Target, large ribosomal subunit protein uL29 from Clostridia: MKAKDYNAKLAKMTLDELKKEENELKAQLFKLRFQQATTAMENPTQLKFVKRDIARVKTAIKKLEIAQQAENA

Starting nanobody, numbered sequentially along its chain: EVQLVESGGGLVQPGGSLRLSCAASGFPFFLYGMGWFRQAPGQEREFVALINRIGDSTDYSDSAKGRFTISRDNAKNTVYLQMNSLKPEDTGVYFCAATGRFVTRFRPEDADYWGQGTQVTVSS

All structures and binding outcomes here are computed predictions, and none has been measured.

## Candidate 1

Problem: How does the nanobody fare with tryptophan in place of Asn52 and threonine in place of Ile54, both in CDR2?

Solution: It ranks far worse, so the starting sequence remains the working design. Asn52 originally rests against target Glu24, while Ile54 touches target Glu24 and Ala27 and makes a backbone hydrogen bond to Lys31. The candidate has no reliable bound arrangement. Tryptophan may crowd the site, or the smaller threonine may give up useful packing.

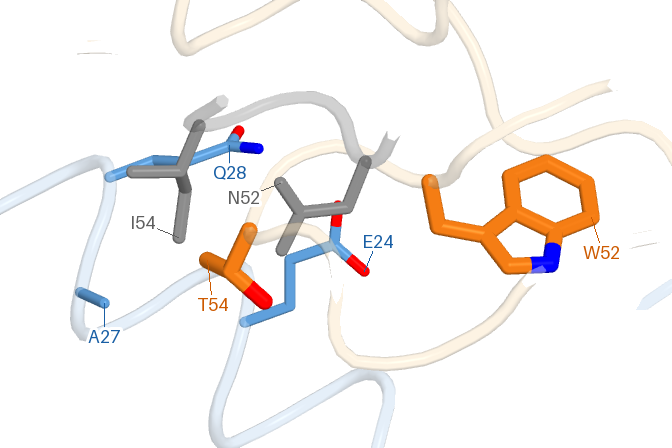
Tryptophan in place of Asn52 and threonine in place of Ile54, with old side chains gray, new ones orange, and target Glu24, Ala27 and Gln28 blue. Here and below, any dashes link polar atoms that lie close in one sampled model; the description keeps to bonds found in a majority of the models.

## Candidate 2

Problem: What follows from asparagine in place of Phe30, aspartate in place of Asn52, leucine in place of Phe102 and isoleucine in place of Asp112?

Solution: Predicted binding is greatly reduced, and the nanobody's placement becomes uncertain. The substitutions remove Phe30's ring from target Gln28, Gln46, Phe49 and Val50, Phe102's ring from target Lys20 and Glu21, and the charge that pairs Asp112 with target Lys9. Asp52 could also repel target Glu24. No single cause can be picked out.

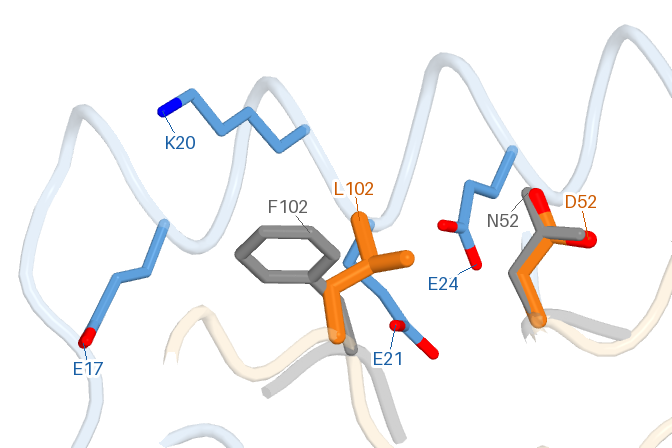
Leucine in place of Phe102 and aspartate in place of Asn52, overlaid on the earlier pose beside target Lys20, Glu21 and Glu24.

## Candidate 3

Problem: What does serine in place of Phe30, in CDR1, do alone?

Solution: It is predicted to be harmful. Phe30 lies against target Gln28, Gln46, Phe49 and Val50, and with serine no dependable pose emerges. Serine could still offer the backbone hydrogen bond to Gln28, so the missing nonpolar ring is the likelier explanation.

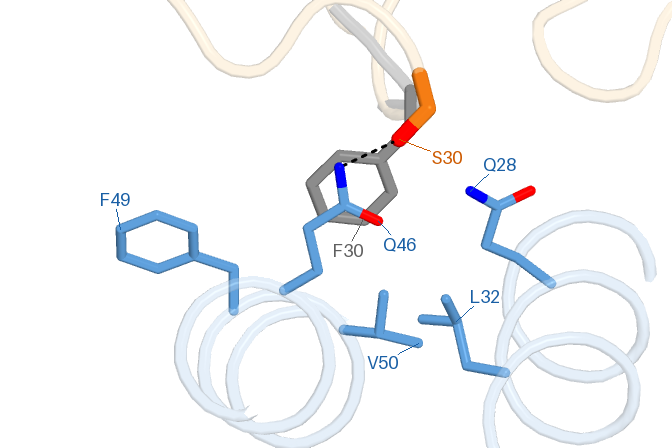
Serine in place of Phe30, near target Gln28, Gln46, Phe49 and Val50.

## Candidate 4

Problem: What is the effect of isoleucine in place of Leu31, also in CDR1?

Solution: The candidate ranks far worse. Leu31 leans on target Phe49, whereas the isoleucine version cannot be placed with confidence. These side chains match in size, but isoleucine branches nearer the backbone, which suggests that shape matters here as well as hydrophobicity.

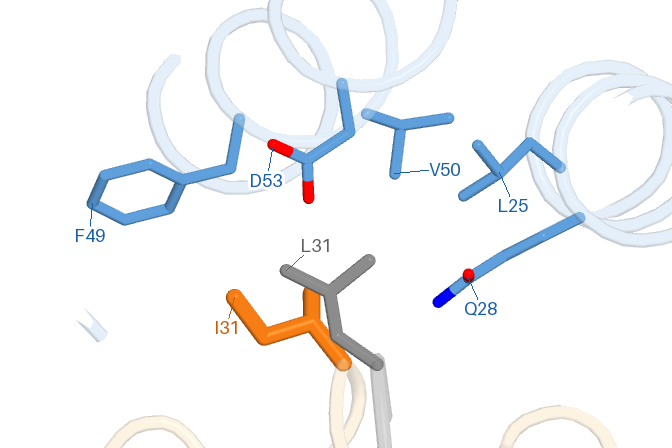
Isoleucine in place of Leu31, near target Phe49, Val50 and Asp53.

## Candidate 5

Problem: What happens with valine in place of Arg101 and tyrosine in place of Phe102, both in CDR3?

Solution: The modelled interface improves greatly, and this becomes the working design. Val101 keeps arginine's contacts with target Lys9 and Met13 and adds Tyr6. Tyr102 preserves the packing against target Lys20 and Glu21 and the backbone hydrogen bond to Glu21, and also reaches Glu17. Binder Asp112 now nestles against its salt-bridge partner, target Lys9. Removing a positive charge beside that lysine may help, as may extending the ring, but this candidate cannot separate the effects.

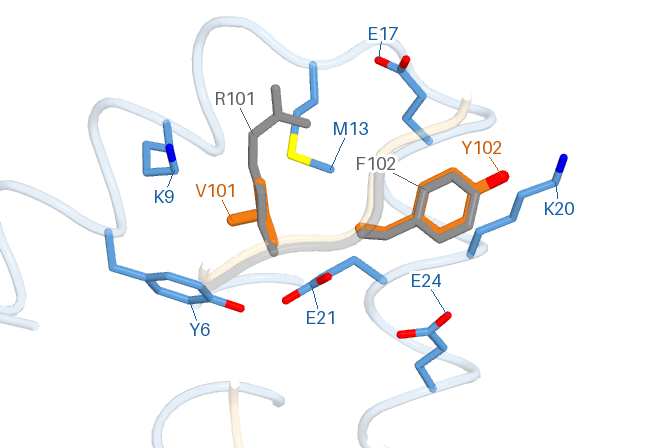
Valine in place of Arg101 and tyrosine in place of Phe102, with target Tyr6, Lys9, Met13, Glu17, Lys20 and Glu21.

## Candidate 6

Problem: How does CDR3 respond to phenylalanine in place of Tyr102 and arginine in place of Thr104?

Solution: Predicted binding is essentially unchanged, and neither substitution is kept. Phe102 retains tyrosine's contacts. Thr104 only grazes target Glu17, while Arg104 forms a salt bridge with target Asp16 but sits near the positive Lys20. Binder Asp112 also loses its packing against target Lys9, so gains and costs may cancel.

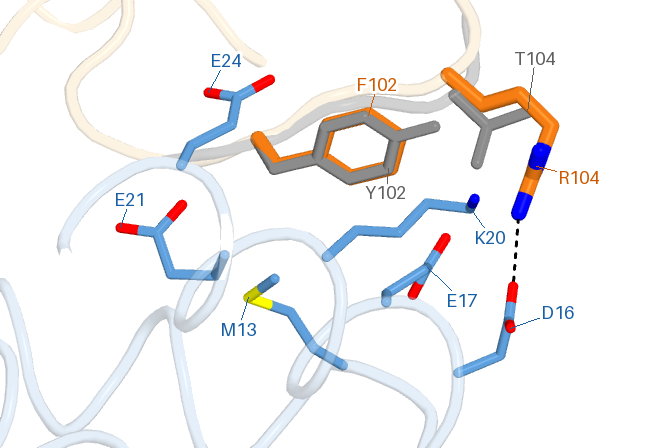
Phenylalanine in place of Tyr102 and arginine in place of Thr104, with target Asp16, Glu17, Lys20 and Glu21.

## Candidate 7

Problem: What comes of valine in place of Phe30 and aspartate in place of Leu31?

Solution: The pair is predicted to be very harmful. Both original CDR1 residues cover target Phe49, and the candidate finds no convincing pose. Shrinking one side chain and charging the other probably suits this nonpolar patch poorly.

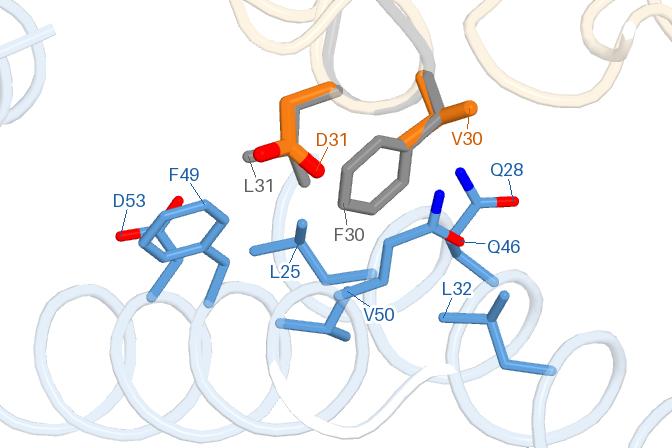
Valine in place of Phe30 and aspartate in place of Leu31, overlaid on the earlier pose near target Gln28, Phe49 and Val50.

## Candidate 8

Problem: How does histidine in place of Tyr102 compare with the working design?

Solution: It is predicted to be harmless, ranking about the same, and Tyr102 stays. His102 gives up target Glu17, keeps the Lys20 and Glu21 contacts, and both touches and hydrogen-bonds to Glu24. Binder Arg53 gains packing against target Glu24 and Gln28, as does binder Val101 against target Glu21. These additions plausibly offset the smaller ring's shorter reach.

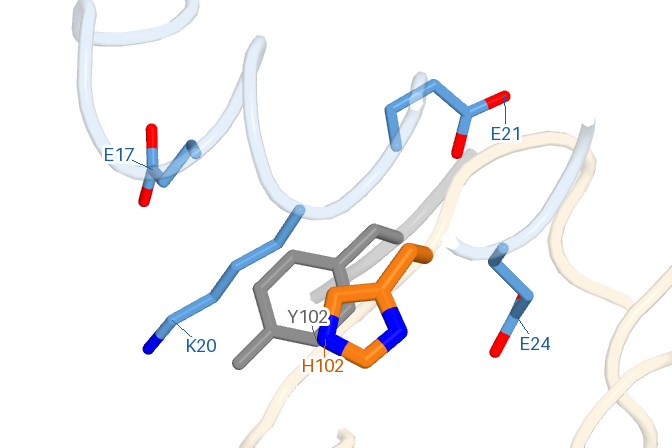
Histidine in place of Tyr102, among target Glu17, Lys20, Glu21 and Glu24.

## Candidate 9

Problem: What does asparagine in place of Arg53 do in CDR2?

Solution: Predicted binding is sharply reduced. Arg53 forms salt bridges with target Glu21 and Glu24 and lies against Leu25. With asparagine, the bound arrangement is uncertain. A short, neutral amide presumably cannot stand in for a long, positive side chain on this acidic stretch of helix.

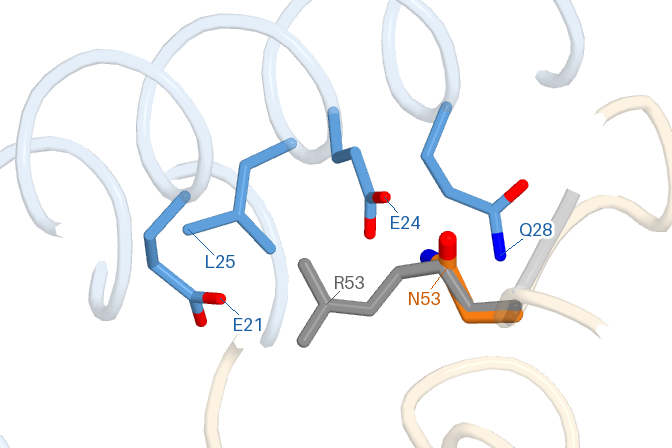
Asparagine in place of Arg53, overlaid on the earlier pose beside target Glu21, Glu24 and Leu25.

## Candidate 10

Problem: Where does the nanobody rank with methionine in place of Ile54 and glycine in place of Asp112?

Solution: It ranks far worse, with no trustworthy placement. Ile54 sits against target Glu24 and Ala27, and Asp112 pairs with target Lys9. Glycine cannot make that salt bridge and may loosen CDR3, although methionine could share the responsibility.

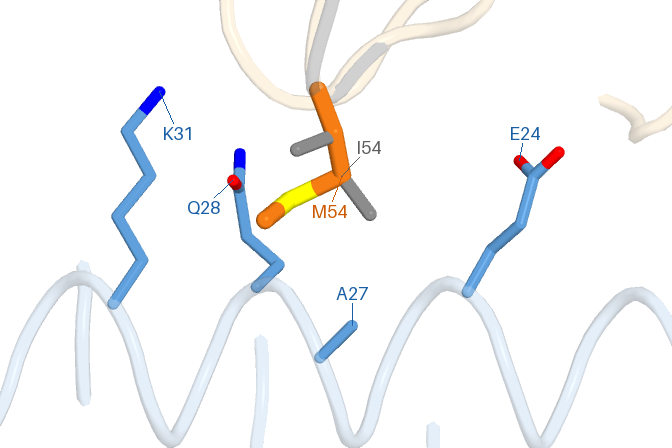
Methionine in place of Ile54, overlaid on the earlier pose near target Glu24, Ala27, Gln28 and Lys31.

## Candidate 11

Problem: What happens with phenylalanine in place of Tyr102 as the only substitution?

Solution: The modelled interface deteriorates. Phe102 holds on to target Lys20 and Glu21 but no longer reaches Glu17, suggesting that tyrosine's hydroxyl adds useful contact. In candidate 6, the accompanying Arg104 may have compensated for the missing hydroxyl.

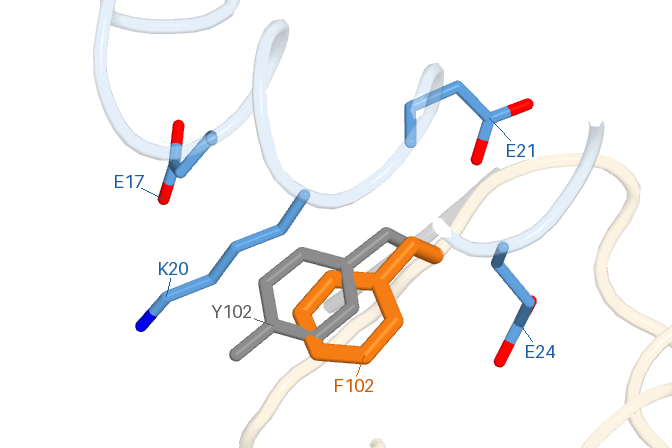
Phenylalanine in place of Tyr102, among target Glu17, Lys20, Glu21 and Glu24.

## Candidate 12

Problem: What results from methionine in place of Leu31, leucine in place of Val101, phenylalanine in place of Tyr102 and serine in place of Thr104?

Solution: The candidate ranks far worse. Met31 extends from target Phe49 to Val50 and Asp53, and Leu101 keeps valine's partners. Phe102 trades packing against target Glu17 and Glu21 for Glu24, while Ser104 makes no lasting contact. Elsewhere, binder Phe30 loses packing against target Gln28 and Val50, and binder Arg53 shifts from target Leu25 to Gln28. Phe102 probably contributes, given candidate 11, but the contacts do not clearly explain so large a drop.

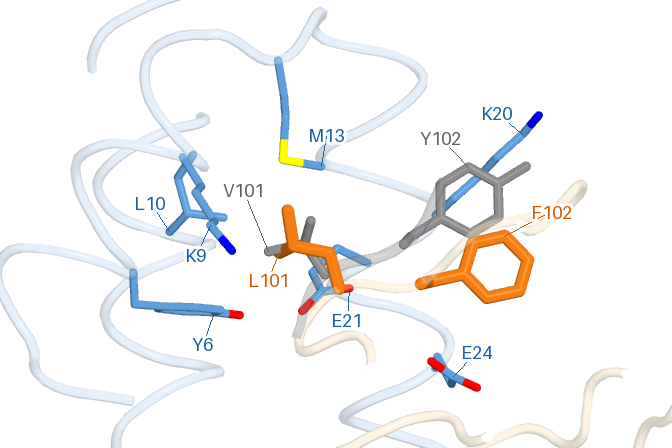
Leucine in place of Val101 and phenylalanine in place of Tyr102, with target Tyr6, Lys9, Met13, Lys20, Glu21 and Glu24.

## Candidate 13

Problem: What is the effect of isoleucine in place of Leu31 together with arginine in place of Asp112?

Solution: Predicted binding is greatly reduced, and no reliable complex emerges. Isoleucine is already unfavorable alone at the position facing target Phe49. Arginine may add to the cost by turning an attraction to target Lys9 into repulsion.

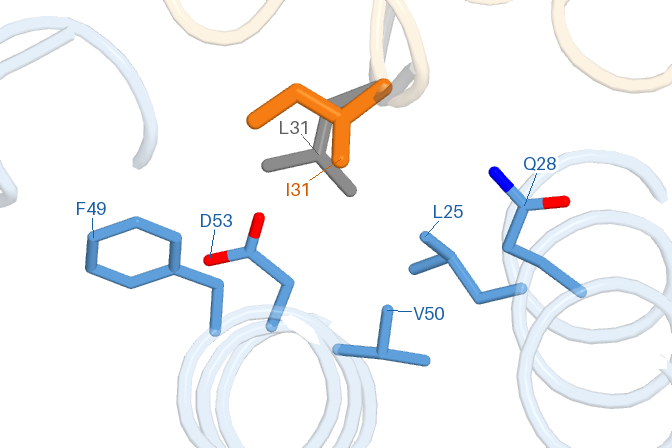
Isoleucine in place of Leu31, overlaid on the earlier pose near target Phe49, Val50 and Asp53.

## Candidate 14

Problem: How do tryptophan in place of Tyr102 and glutamate in place of Asp112 fare?

Solution: The modelled interface deteriorates markedly. Trp102 keeps tyrosine's contacts, but Glu112 merely brushes target Met1 and Lys9, and the salt bridge is gone. Binder Phe30 also loses packing against target Gln28 and Val50. Glutamate's extra length may misplace its charge, though a cost from the bulkier tryptophan cannot be excluded.

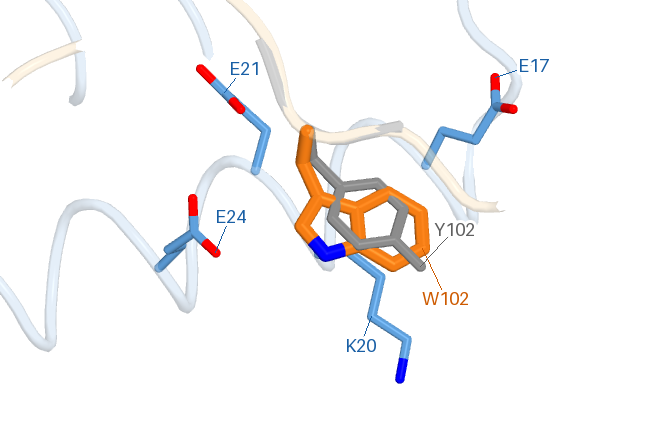
Tryptophan in place of Tyr102, among target Glu17, Lys20, Glu21 and Glu24.

## Candidate 15

Problem: What does phenylalanine in place of Gly33 do in CDR1?

Solution: It is predicted to be helpful and joins the working design. Gly33 has no consistent target contact, whereas Phe33 lies against target Glu24, probably filling unused space. Binder Arg53 gains packing against target Gln28, and binder Ile54 against target Lys31. The improvement comes even though Arg53 loses its salt bridge to Glu24 and binder Phe30 loses packing against target Gln28 and Val50. Those Phe30 losses alone are therefore unlikely to explain candidates 12 and 14.

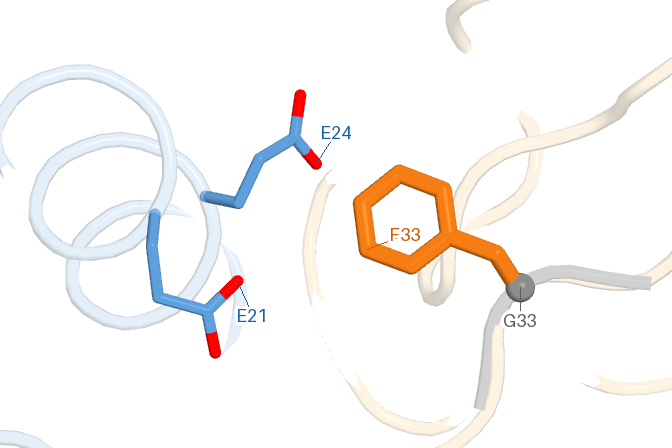
Phenylalanine in place of Gly33, beside target Glu21 and Glu24.

## Candidate 16

Problem: What follows from tryptophan in place of Phe30, glutamine in place of Asn52, leucine in place of Thr99 and tyrosine in place of Asp110?

Solution: The set is predicted to be very harmful and leaves the pose unresolved. In the working design, Phe30 fits against target Gln46 and Phe49, Asn52 hydrogen-bonds to target Glu24, and binder Thr99 and Asp110 only skim target Lys9. Every replacement is larger, so crowding is plausible, but its source is unclear.

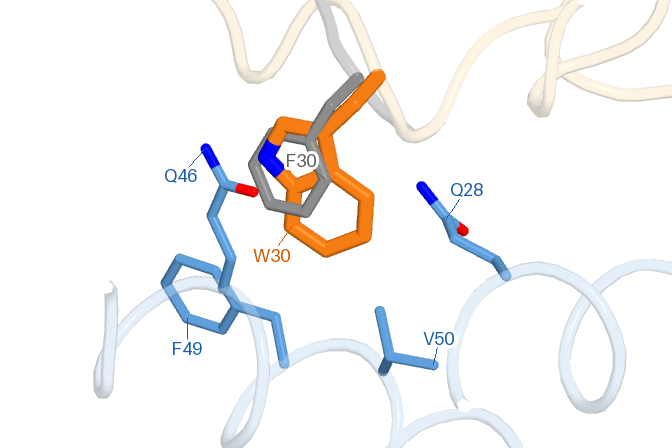
Tryptophan in place of Phe30, overlaid on the earlier pose near target Gln28, Gln46, Phe49 and Val50.

## Candidate 17

Problem: What comes of glutamate in place of Pro28, methionine in place of Leu31, glutamine in place of Ile54 and arginine in place of Tyr102?

Solution: Predicted binding is improved, and all four substitutions enter the working design. Where Pro28 hardly reaches target Met1, Glu28 hydrogen-bonds to that residue's backbone and rests on target Phe49. Met31 keeps leucine's contact with Phe49 and adds target Val50 and Asp53. Gln54 stays against target Gln28 and Lys31 but lacks isoleucine's backbone hydrogen bond to Lys31.

Arg102 exchanges target Glu17 for Glu24 while retaining Lys20 and Glu21, and the nearby acids may offset its closeness to the positive Lys20. Elsewhere, binder Arg53 regains its salt bridge with target Glu24, binder Asp110 gains a backbone hydrogen bond to target Lys9, and binder Asp112 meets target Met1. No substitution can be credited individually.

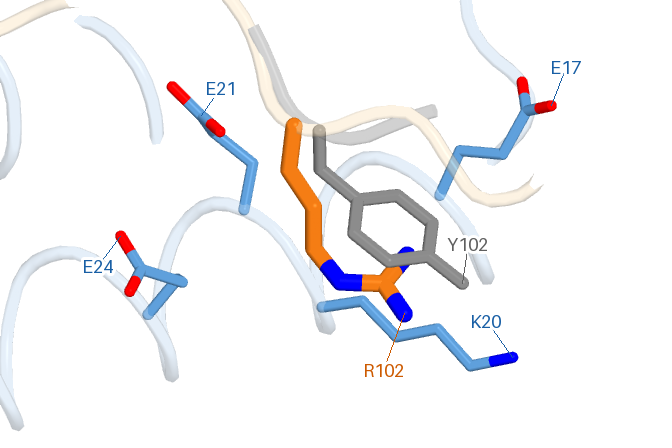
Arginine in place of Tyr102, among target Glu17, Lys20, Glu21 and Glu24.

## Candidate 18

Problem: How does the nanobody fare with glycine in place of Phe33, serine in place of Asp56, glycine in place of Thr99 and alanine in place of Pro108?

Solution: It ranks far worse and cannot be positioned reliably. Glycine removes the Phe33 ring from target Glu24, reversing an earlier gain. Binder Asp56 and Pro108 have no stable target contacts, and Thr99 scarcely meets target Lys9, so any effect of replacing them may come through loop shape or flexibility.

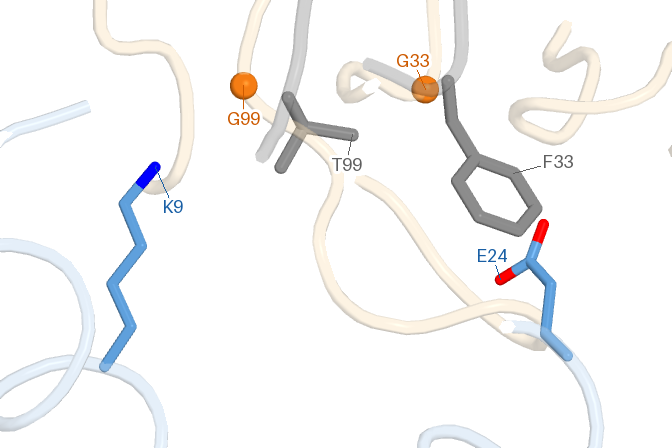
Glycine in place of both Phe33 and Thr99, with target Lys9 and Glu24.

## Candidate 19

Problem: What happens with lysine in place of Thr99 and asparagine in place of Gly100, both in CDR3?

Solution: The modelled interface deteriorates severely, and the working design stands. Both original residues touch the target only lightly. Asn100 gains a hydrogen bond to target Lys9, but Lys99 brings a like charge close to that same residue. Binder Glu28 and Tyr32 lose their contacts with target Met1, and binder Asp110 loses its backbone hydrogen bond to Lys9. Repulsion, or the loss of glycine's flexibility, may outweigh the new bond.

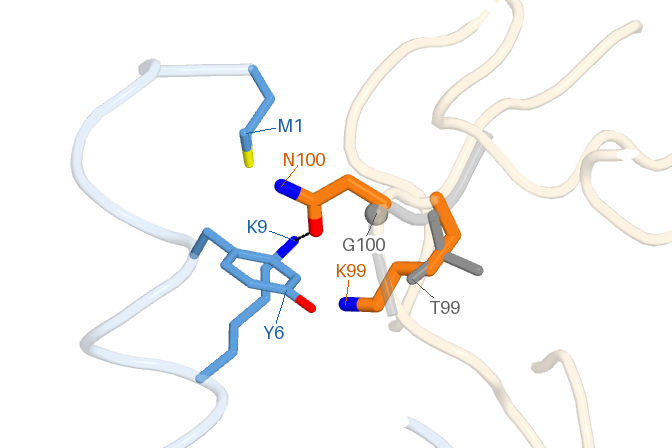
Lysine in place of Thr99 and asparagine in place of Gly100, with target Met1, Tyr6 and Lys9.

## What the predictions favor

Candidate 17 is the best design overall and ranks far better than the start. It carries Glu28, Met31, Phe33, Gln54, Val101 and Arg102.

Final nanobody: EVQLVESGGGLVQPGGSLRLSCAASGFEFFMYFMGWFRQAPGQEREFVALINRQGDSTDYSDSAKGRFTISRDNAKNTVYLQMNSLKPEDTGVYFCAATGVRVTRFRPEDADYWGQGTQVTVSS

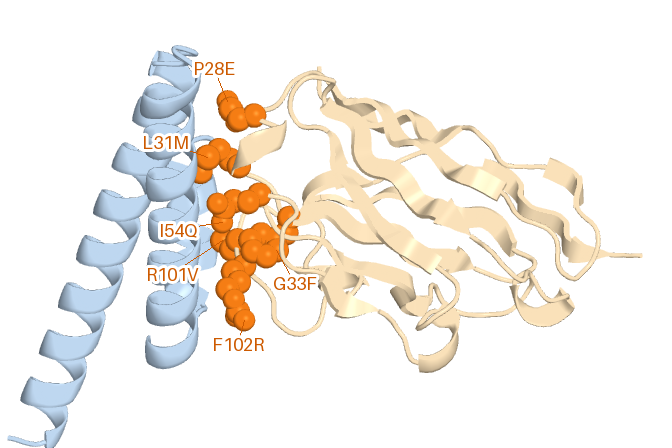
The whole final complex, with the target pale blue, the binder pale orange and side chains that differ from the start as orange spheres.

Around target Phe49, the predictions favor nonpolar cover from CDR1: phenylalanine at binder position 30, and leucine or, in the final combination, methionine at 31. Binder Glu28 borders this patch and links it to target Met1.

Along the helix bearing target Glu21 and Glu24, they favor a long, positive arginine at binder position 53 and a phenylalanine ring at 33, with Asn52 supplying a hydrogen bond. Position 102 accepts some variety, with an apparent preference for side chains that combine packing with a polar group: tyrosine, histidine or, alongside other substitutions, arginine.

Around target Tyr6, Lys9 and Met13, the best-ranked designs have a compact valine at binder position 101 and an aspartate at 112 to pair with the lysine.

Single substitutions argue against serine at binder position 30, isoleucine at 31, asparagine at 53 and phenylalanine at 102. With less certainty, because the evidence comes from combined substitutions, the predictions also favor leaving Asn52, Gly100 and Asp112 intact and keeping positive side chains away from target Lys9.